# Designing a Minibinder Against a DUF2889 Domain-Containing Protein

The target is a DUF2889 domain-containing protein from Candidatus Lokiarchaeota archaeon.

Target sequence: MSEDTLSFNRNKFVGIEKKDEETYLVYGTIEDNLYAHEIQFEFDLNEMKITTIKGHMRRFTTPLCPPAANFLQNAVGLKLGPGYTSKVKREIARPGCRHFGNLLNECLDSIIPSILVSKWREMKEDNPEITRKEFLNEISIDYPIFKQYCVLLSDESPLRE

Starting binder sequence: GPTEEALKEIIDEMKKLFQQKGVSLEDFIDFYSEFYDFLEKYLPMSDEAYDIILENLISLYDESKDENAKAYIIELINLLLNFRMLQ

A model of the two together, with the target as the first chain:
Amino acid sequence: MSEDTLSFNRNKFVGIEKKDEETYLVYGTIEDNLYAHEIQFEFDLNEMKITTIKGHMRRFTTPLCPPAANFLQNAVGLKLGPGYTSKVKREIARPGCRHFGNLLNECLDSIIPSILVSKWREMKEDNPEITRKEFLNEISIDYPIFKQYCVLLSDESPLRE
Amino acid sequence: GPTEEALKEIIDEMKKLFQQKGVSLEDFIDFYSEFYDFLEKYLPMSDEAYDIILENLISLYDESKDENAKAYIIELINLLLNFRMLQ
Repeated sequence: MSEDTLSFNRNKFVGIEKKDEETYLVYGTIEDNLYAHEIQFEFDLNEMKITTIKGHMRRFTTPLCPPAANFLQNAVGLKLGPGYTSKVKREIARPGCRHFGNLLNECLDSIIPSILVSKWREMKEDNPEITRKEFLNEISIDYPIFKQYCVLLSDESPLRE
Repeated sequence: GPTEEALKEIIDEMKKLFQQKGVSLEDFIDFYSEFYDFLEKYLPMSDEAYDIILENLISLYDESKDENAKAYIIELINLLLNFRMLQ
């Protein structure tokens, strides 16, 4: 018997690409010693919601896993707003697969940063002199949802001054 | 393990993807699926086969000037190393 030092590795990957002015394509993978899952969804930037989603279980530990992928359809129409993490846990993770729920939340957590990166590039191109403070202030006005995401964008942020 | 032809073929497809000027997420998703299927199909693989694939991924990473491509290549390296660890 070999003397293995037990290690556990879990890798999550999220890729996001703008398909058009109103839609992100989002792809996520989770892989560890036991599981390998993928999700792919489209996200509408106007309503800030998932419009389509599909999942793929490549490795799983029990025969109960394949039907659990069907619970991903409960994510269609889910809006990125207060309590989305808990809603994913209740409607995807608990009734279906915890790993799909964890992966979906990782993907959703990445959407606001992706929008910020895109808007920063746009505003910097239009105004190369724009400061980070000016950017954050303008983005918090144009996109109130970001105030819920980051304390630096909240009404109480020192950057508001 | 893969034949020499199958190994050459997946490496040629990898190069075709990552040597272009920009790598779209859709093209990466398609290749990720093909690469995963390749790794799964040819288990167990020799250390030599793993090393050949890894060396090509590292070379493509070093050559790339596209930050998206670099991130995608790192994910393929992570996938490869996880397969190697688990076999």

The structures and binding effects described here are computed predictions; none has been measured in the laboratory.

## 1. S33A/Y36L

Both mutations lie on helix 2 of the binder. In the parent sequence, S33 hydrogen-bonds to target R58, while Y36 lies against target A36 and R58. S33A removes a hydroxyl, and Y36L replaces a large aromatic ring with a smaller aliphatic side chain.

The double mutant is expected to reduce affinity greatly, so the starting design remains the parent. The model gives no reliable placement for either new side chain, which leaves the new contacts unknown. One plausible factor is that alanine cannot replace the serine's hydrogen bond to R58, but the two mutations were not separated.

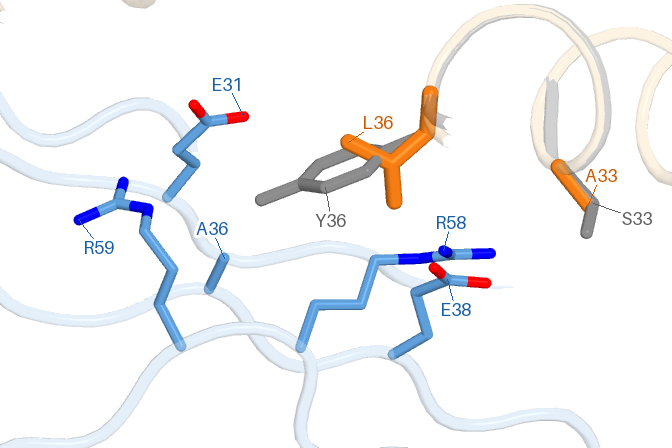
Close-up of S33A and Y36L laid onto the earlier design's pose, with old side chains in gray, new ones in orange, and target residues E31, A36, E38, R58 and R59 in blue. Dashes in these pictures mark polar contacts in a single prediction; the discussion ignores those that don't recur across predictions.

## 2. L25Y/M85L

L25, on helix 2, nestles among target G15, I16, E17, L25 and Y27, and its backbone hydrogen-bonds to E17. M85, on helix 4, makes only slight contact with target N9 and N33. L25Y introduces a larger, aromatic, partly polar side chain; M85L exchanges one hydrophobic residue for another.

In silico, this variant underperforms the parent by a wide margin and is set aside. No dependable pose emerges, so its contacts cannot be compared. Tyrosine may be too bulky for the space leucine occupies, an inference that rests on size alone and does not exclude a contribution from M85L.

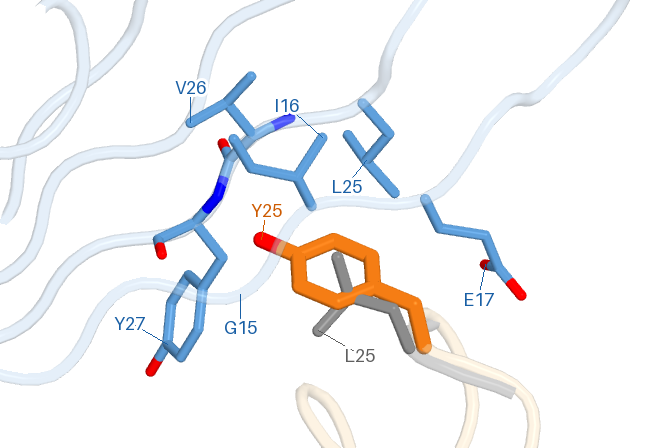
Close-up of L25Y laid onto the earlier design's pose, with target residues G15, I16, E17, L25, V26 and Y27.

## 3. Y32R/L79S

Y32, on helix 2, rests against target T29 and E38. L79, on helix 4, has only marginal contact with target E31. Y32R replaces an aromatic ring with a long, positively charged side chain, and L79S turns a hydrophobic residue into a small polar one.

This pair is expected to enhance affinity and becomes the new parent sequence. R32 forms salt bridges with target E31 and E38, hydrogen-bonds to Y27, and packs against Y27 and T29. S79 gains a hydrogen bond to E31. Nearby, binder Y36 now contacts E31 as well, and N78 hydrogen-bonds to N11. Positive charge facing two glutamates is a likely contributor, though the benefit cannot be divided between the two mutations.

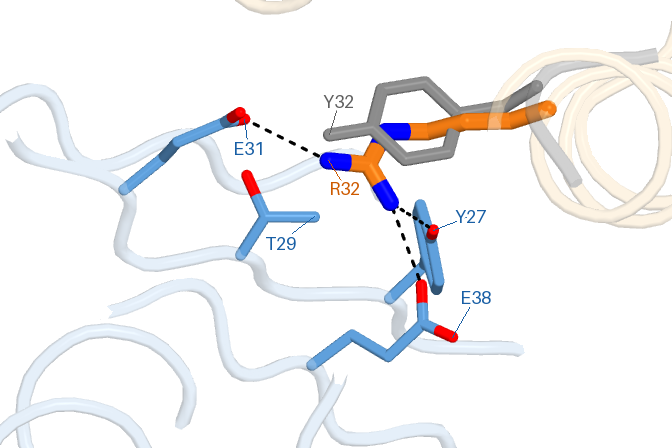
Close-up of Y32R, with target residues Y27, T29, E31 and E38.

## 4. F28I/E40D

In the current parent, F28 packs against target F13 and Y27, and E40 forms a salt bridge with target R58. Both belong to helix 2. F28I trades an aromatic side chain for a branched aliphatic one, whereas E40D keeps the negative charge but shortens its reach.

The variant is expected to reduce affinity severely, and the parent is retained. Neither replacement has a trustworthy modelled position. Loss of the aromatic surface facing F13 and Y27 could contribute, as could the shorter acid; the result does not distinguish them.

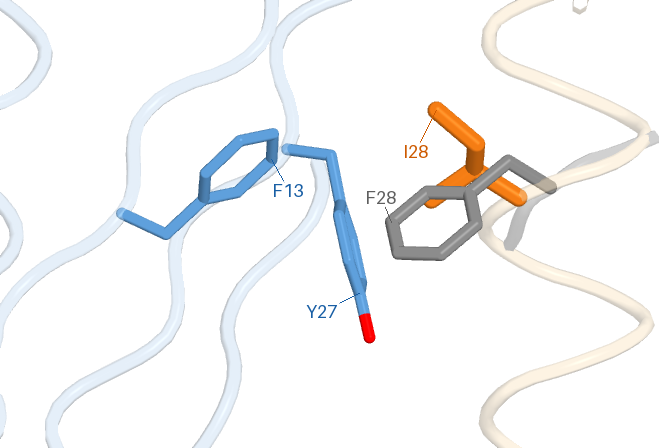
Close-up of F28I, with target residues F13 and Y27.

## 5. L25R/Y36T/A71T

L25 still occupies its site among target G15, I16, E17, L25 and Y27. Y36 hydrogen-bonds to target E31 and R59 and packs on E31 and R58. A71, on helix 4, only grazes target F13. The three mutations put a charged side chain at position 25, shrink position 36 and add a polar group at position 71.

Compared with the parent, the triple mutant underperforms dramatically in silico and is not carried forward. Its interface is not confidently placed. Arginine at position 25 may suit poorly a site where leucine makes largely nonpolar contacts, but the other two changes could also matter.

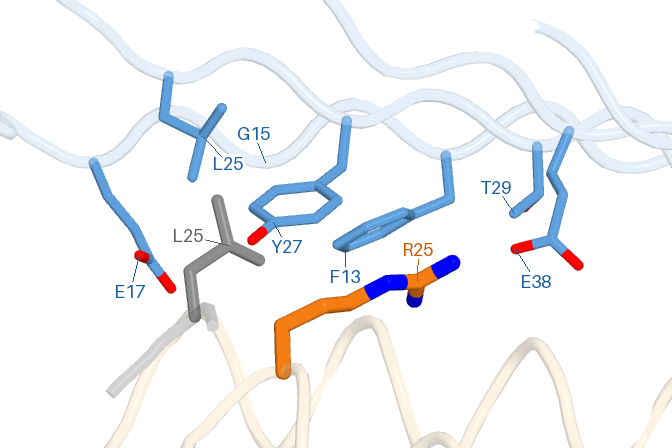
Close-up of L25R, with target residues F13, G15, E17, L25, Y27, T29 and E38.

## 6. S24R/N78K/N82L

S24, in the loop leading into helix 2, is just within reach of target E17. On helix 4, N78 hydrogen-bonds to and packs on target N11, while N82 lies near N9, E31, D32, N33 and R59 without engaging them closely. S24R and N78K each add positive charge; N82L adds a hydrophobic side chain.

The triple mutant outperforms the parent in silico and takes its place. R24 packs on E17 and forms a salt bridge with it, and L82 packs against E31 and D32. K78, by contrast, keeps only slight contact with N11, and binder E75 loses its hydrogen bond to T29. The new opposite-charge pairing at E17 offers a reasonable partial explanation, but no single mutation can claim the gain.

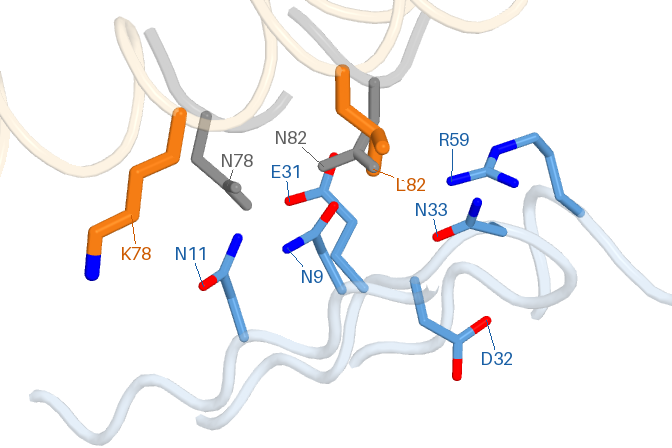
Close-up of N78K and N82L, with target residues N9, N11, E31, D32, N33 and R59.

## 7. L25D/E75L

Position 25 is again changed, this time from leucine to a short acid; the parent residue contacts target G15, I16, E17, L25 and Y27. E75, on helix 4, packs on target F13, and E75L replaces its charge with a hydrophobic side chain.

Predicted affinity falls sharply, and the parent stands. The model does not settle on a credible arrangement for either residue. Aspartate would bring negative charge close to target E17 while giving up leucine's hydrophobic surface, a plausible source of the loss, although E75L is not excluded.

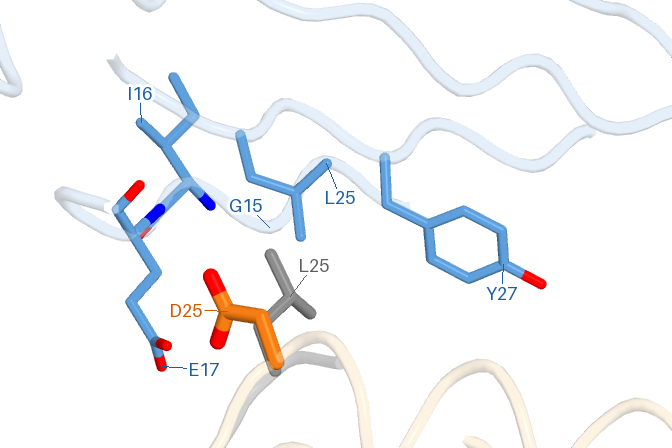
Close-up of L25D laid onto the earlier design's pose, with target residues G15, I16, E17, L25 and Y27.

## 8. I29L/D37M/L86F

On helix 2, I29 packs on target Y27 and Q40, and D37 forms a salt bridge with R58. L86, near the end of helix 4, packs on target N33. I29L rearranges an aliphatic side chain, D37M removes a negative charge, and L86F introduces an aromatic ring.

This combination is expected to reduce affinity by a large amount; the parent remains in use. None of the three new residues has a confidently predicted position. Methionine cannot preserve D37's charge pairing with R58, which may be part of the problem, but the three effects remain entangled.

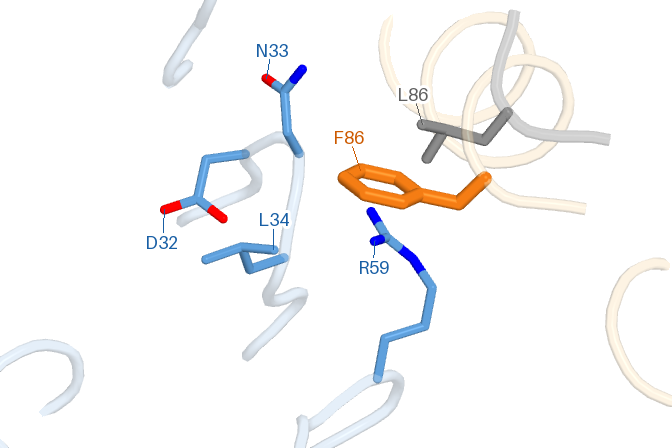
Close-up of L86F, with target residues D32, N33, L34 and R59.

## 9. E75A/L86I

Both changes are on helix 4. E75 packs on target F13, and L86 packs on target N33. E75A removes a charged side chain down to a methyl group; L86I exchanges leucine for an aliphatic residue of similar size.

Predicted affinity is essentially unchanged, and the existing parent is kept. A75 still packs on F13 and I86 still packs on N33, although binder Y36 loses its packing against E31. The preserved contacts at both mutated positions are consistent with the neutral result.

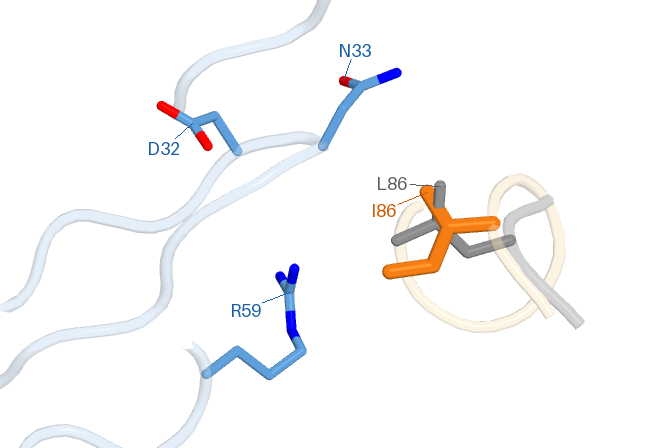
Close-up of L86I, with target residues D32, N33 and R59.

## 10. I29W/L82K

I29 contacts target Y27 and Q40 from helix 2, while L82 packs on target E31 and D32 from helix 4. I29W brings in a much larger aromatic side chain, and L82K replaces a hydrophobic residue with a positively charged one.

The double mutant is expected to reduce affinity, so it does not replace the parent. Yet W29 reaches Y27, T29 and E38 and hydrogen-bonds to Q40, while K82 packs on N9, E31 and D32 and hydrogen-bonds to N9. Elsewhere, R24 no longer packs on E17, L25 loses contact with target L25, and R32 loses its hydrogen bond to Y27. Tryptophan's bulk may disturb these neighbors, but the contacts do not clearly explain the decline.

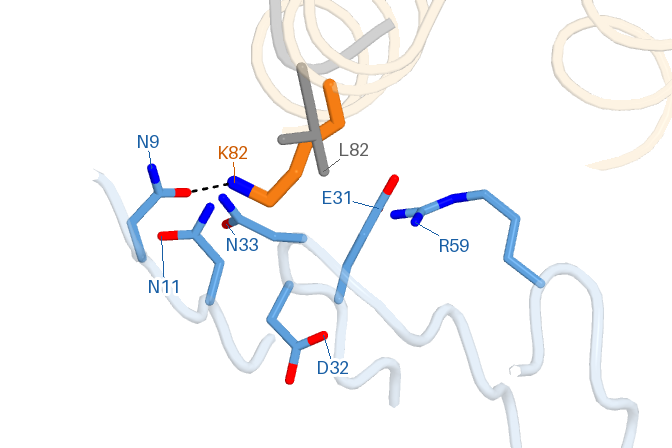
Close-up of L82K, with target residues N9, N11, E31, D32, N33 and R59.

## 11. E26D/R32Y

E26 packs on target L25. R32 forms salt bridges with target E31 and E38, hydrogen-bonds to Y27, and packs on Y27 and T29; it also sits near the like-charged R58. E26D shortens an acid on helix 2, and R32Y restores the starting design's tyrosine.

Against the parent, this variant underperforms by a large margin in silico and is discarded. Y32 retains packing on Y27 and T29 but has no salt bridges, and D26 makes only faint contact with L25 and Q40. The salt bridge between binder E40 and R58 also disappears, despite a new hydrogen bond from Y36 to R59. Losing positive charge opposite two glutamates is a likely cost, with E26D a possible second one.

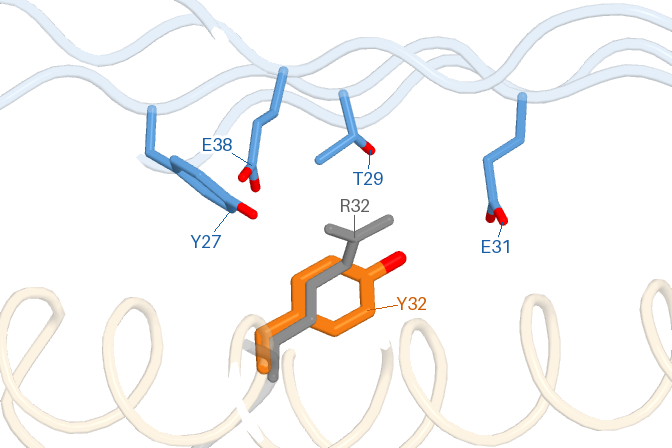
Close-up of R32Y, with target residues Y27, T29, E31 and E38.

## 12. L25F/R32E

L25 keeps its broad contact with target G15, I16, E17, L25 and Y27, and R32 keeps its salt bridges with E31 and E38. L25F preserves hydrophobicity but adds an aromatic ring. R32E reverses the charge.

A large drop in affinity is predicted, leaving the parent in place. Neither new side chain is modelled with confidence. Glutamate at position 32 would face the target's glutamates with like charge, a probable disadvantage, while the effect of phenylalanine at position 25 remains unresolved.

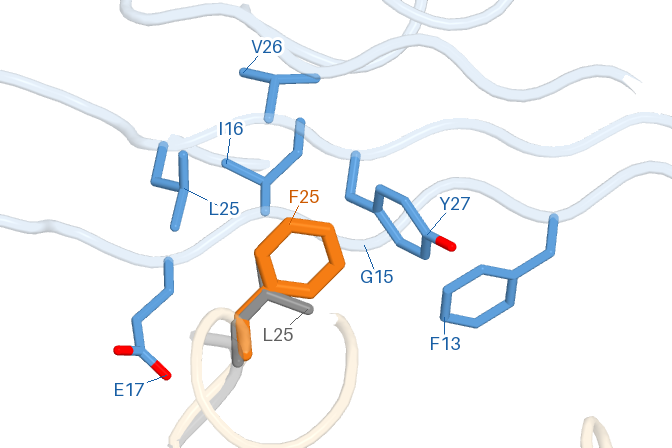
Close-up of L25F laid onto the earlier design's pose, with target residues F13, G15, I16, E17, L25, V26 and Y27.

## 13. R32Y/D37L

Here two charged helix 2 residues change together. R32 pairs with target E31 and E38, and D37 pairs with target R58. R32Y and D37L replace them with an aromatic and an aliphatic side chain, respectively.

The variant is expected to reduce affinity drastically, and the parent is unchanged. No reliable pose shows what either residue does next. Neither replacement carries the charge needed to maintain the original salt bridges, which plausibly accounts for some of the loss.

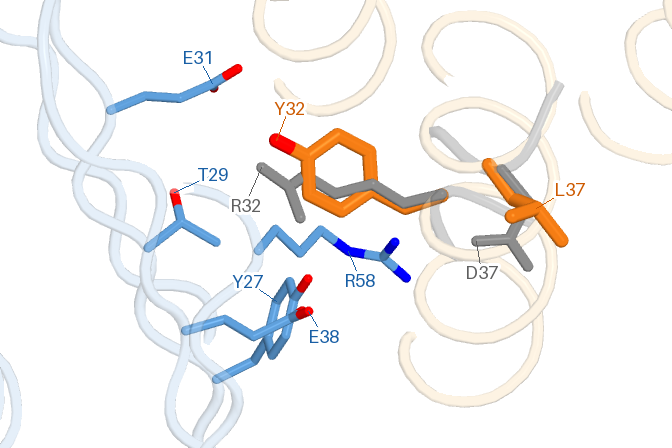
Close-up of R32Y and D37L laid onto the earlier design's pose, with target residues Y27, T29, E31, E38 and R58.

## 14. R32H/L82Q

R32 again provides the salt bridges to target E31 and E38, along with contacts to Y27 and T29. L82, on helix 4, packs on E31 and D32. R32H substitutes a smaller ring that is often uncharged near neutral pH; L82Q makes position 82 polar.

This pair underperforms the parent in silico and is not adopted. H32 retains the hydrogen bond to Y27 but not the salt bridges, and Q82 packs only on D32. Binder E40 also loses its salt bridge with R58, while I29 gains contact with target L25. Weaker charge pairing at position 32 may contribute, alongside the reduced packing at position 82.

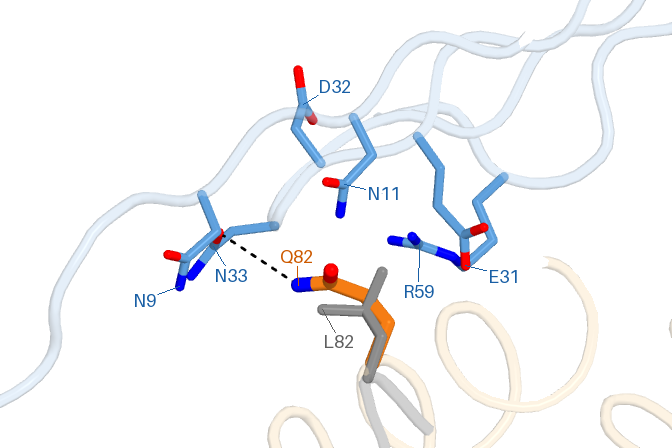
Close-up of L82Q, with target residues N9, N11, E31, D32, N33 and R59.

## 15. E26Q/E75R/S79V

E26 packs on target L25, E75 packs on F13, and S79 hydrogen-bonds to E31. E26Q neutralizes a charge on helix 2; on helix 4, E75R reverses one and S79V replaces a polar residue with a hydrophobic one.

The triple mutant is expected to reduce affinity greatly, and the parent is retained. R75 gains a salt bridge with E31 and a hydrogen bond to T29 while still packing on F13, and Q26 hydrogen-bonds to Q40. However, V79 barely reaches E31, binder Y36 loses its contacts with E31, and E40 loses its salt bridge with R58. Valine's inability to replace serine's side-chain hydrogen bond may matter, but the size of the drop is not fully explained.

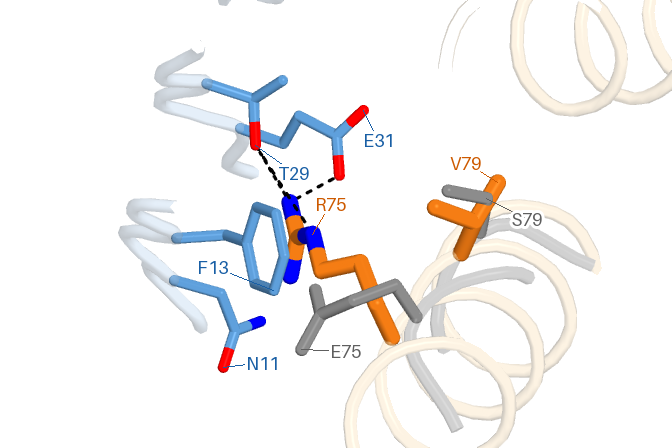
Close-up of E75R and S79V, with target residues N11, F13, T29 and E31.

## 16. Y36L/M85Q

Y36, on helix 2, hydrogen-bonds to target E31 and packs on E31, A36 and R58. M85, on helix 4, lies close to N9 and N33 with little real contact. Y36L gives up the aromatic ring and hydroxyl, and M85Q introduces a polar side chain.

The double mutant is expected to enhance affinity and becomes the parent sequence. L36 packs only on R58, whereas Q85 hydrogen-bonds to N9. That polar contact may help, but the contacts lost at position 36 leave the improvement only partly explained. Since Y36L also appeared in the unsuccessful S33A/Y36L pair, its effect may depend on its partner or on the surrounding sequence.

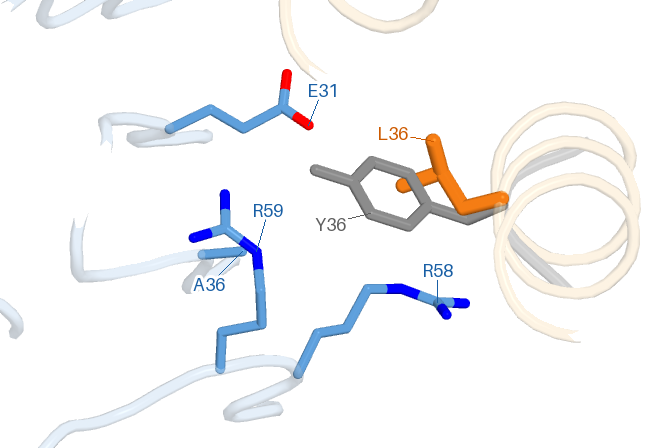
Close-up of Y36L, with target residues E31, A36, R58 and R59.

## The Resulting Design

The best design overall is the Y36L/M85Q variant, which also carries Y32R, L79S, S24R, N78K and N82L. It is predicted to bind far better than the starting design.

Final binder sequence: GPTEEALKEIIDEMKKLFQQKGVRLEDFIDFRSEFLDFLEKYLPMSDEAYDIILENLISLYDESKDENAKAYIIELIKSLLLFRQLQ

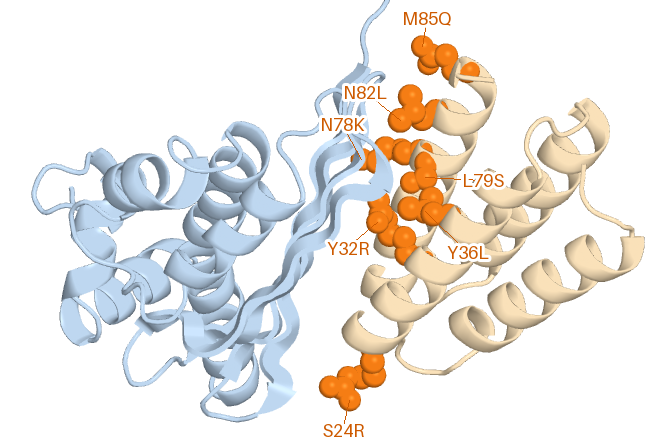
The whole final complex, with the target in pale blue, the binder in pale orange, and side chains that differ from the start shown as orange spheres.

## What This Target Wants From a Binder

The predictions favor a hydrophobic anchor at position 25, surrounded by charges matched to the target. Leucine is the safest choice there: tyrosine, phenylalanine, arginine and aspartate all appear in strongly disfavored variants, though always beside other mutations. I29 also merits retention, since neither combination that changes it improves the prediction.

Position 32 favors arginine, which faces target E31 and E38. Tyrosine, histidine and glutamate there all accompany losses. At position 24, arginine offers a matching partner for E17. Target R58 calls for the opposite charge: D37 and E40 both form salt bridges with it, and S33 adds hydrogen bonding. Replacing D37 with a hydrophobic residue is best avoided, although no variant isolates that effect.

Helix 4 needs a different balance. Leucine at position 82 is favored over the lysine and glutamine tried, serine at 79 supplies a hydrogen bond to E31, and glutamine at 85 offers one to N9. Positions 75 and 86 appear more forgiving, as E75A/L86I is predicted to be neutral, but that tolerance may not extend to larger or charged replacements. Position 36 accepts leucine in the final design, with its separate contribution still uncertain.

Above all, a new contact is not automatically a gain. The predictions favor preserving the leucine anchor and the charge pairs on helix 2 while adjusting the edges of the interface.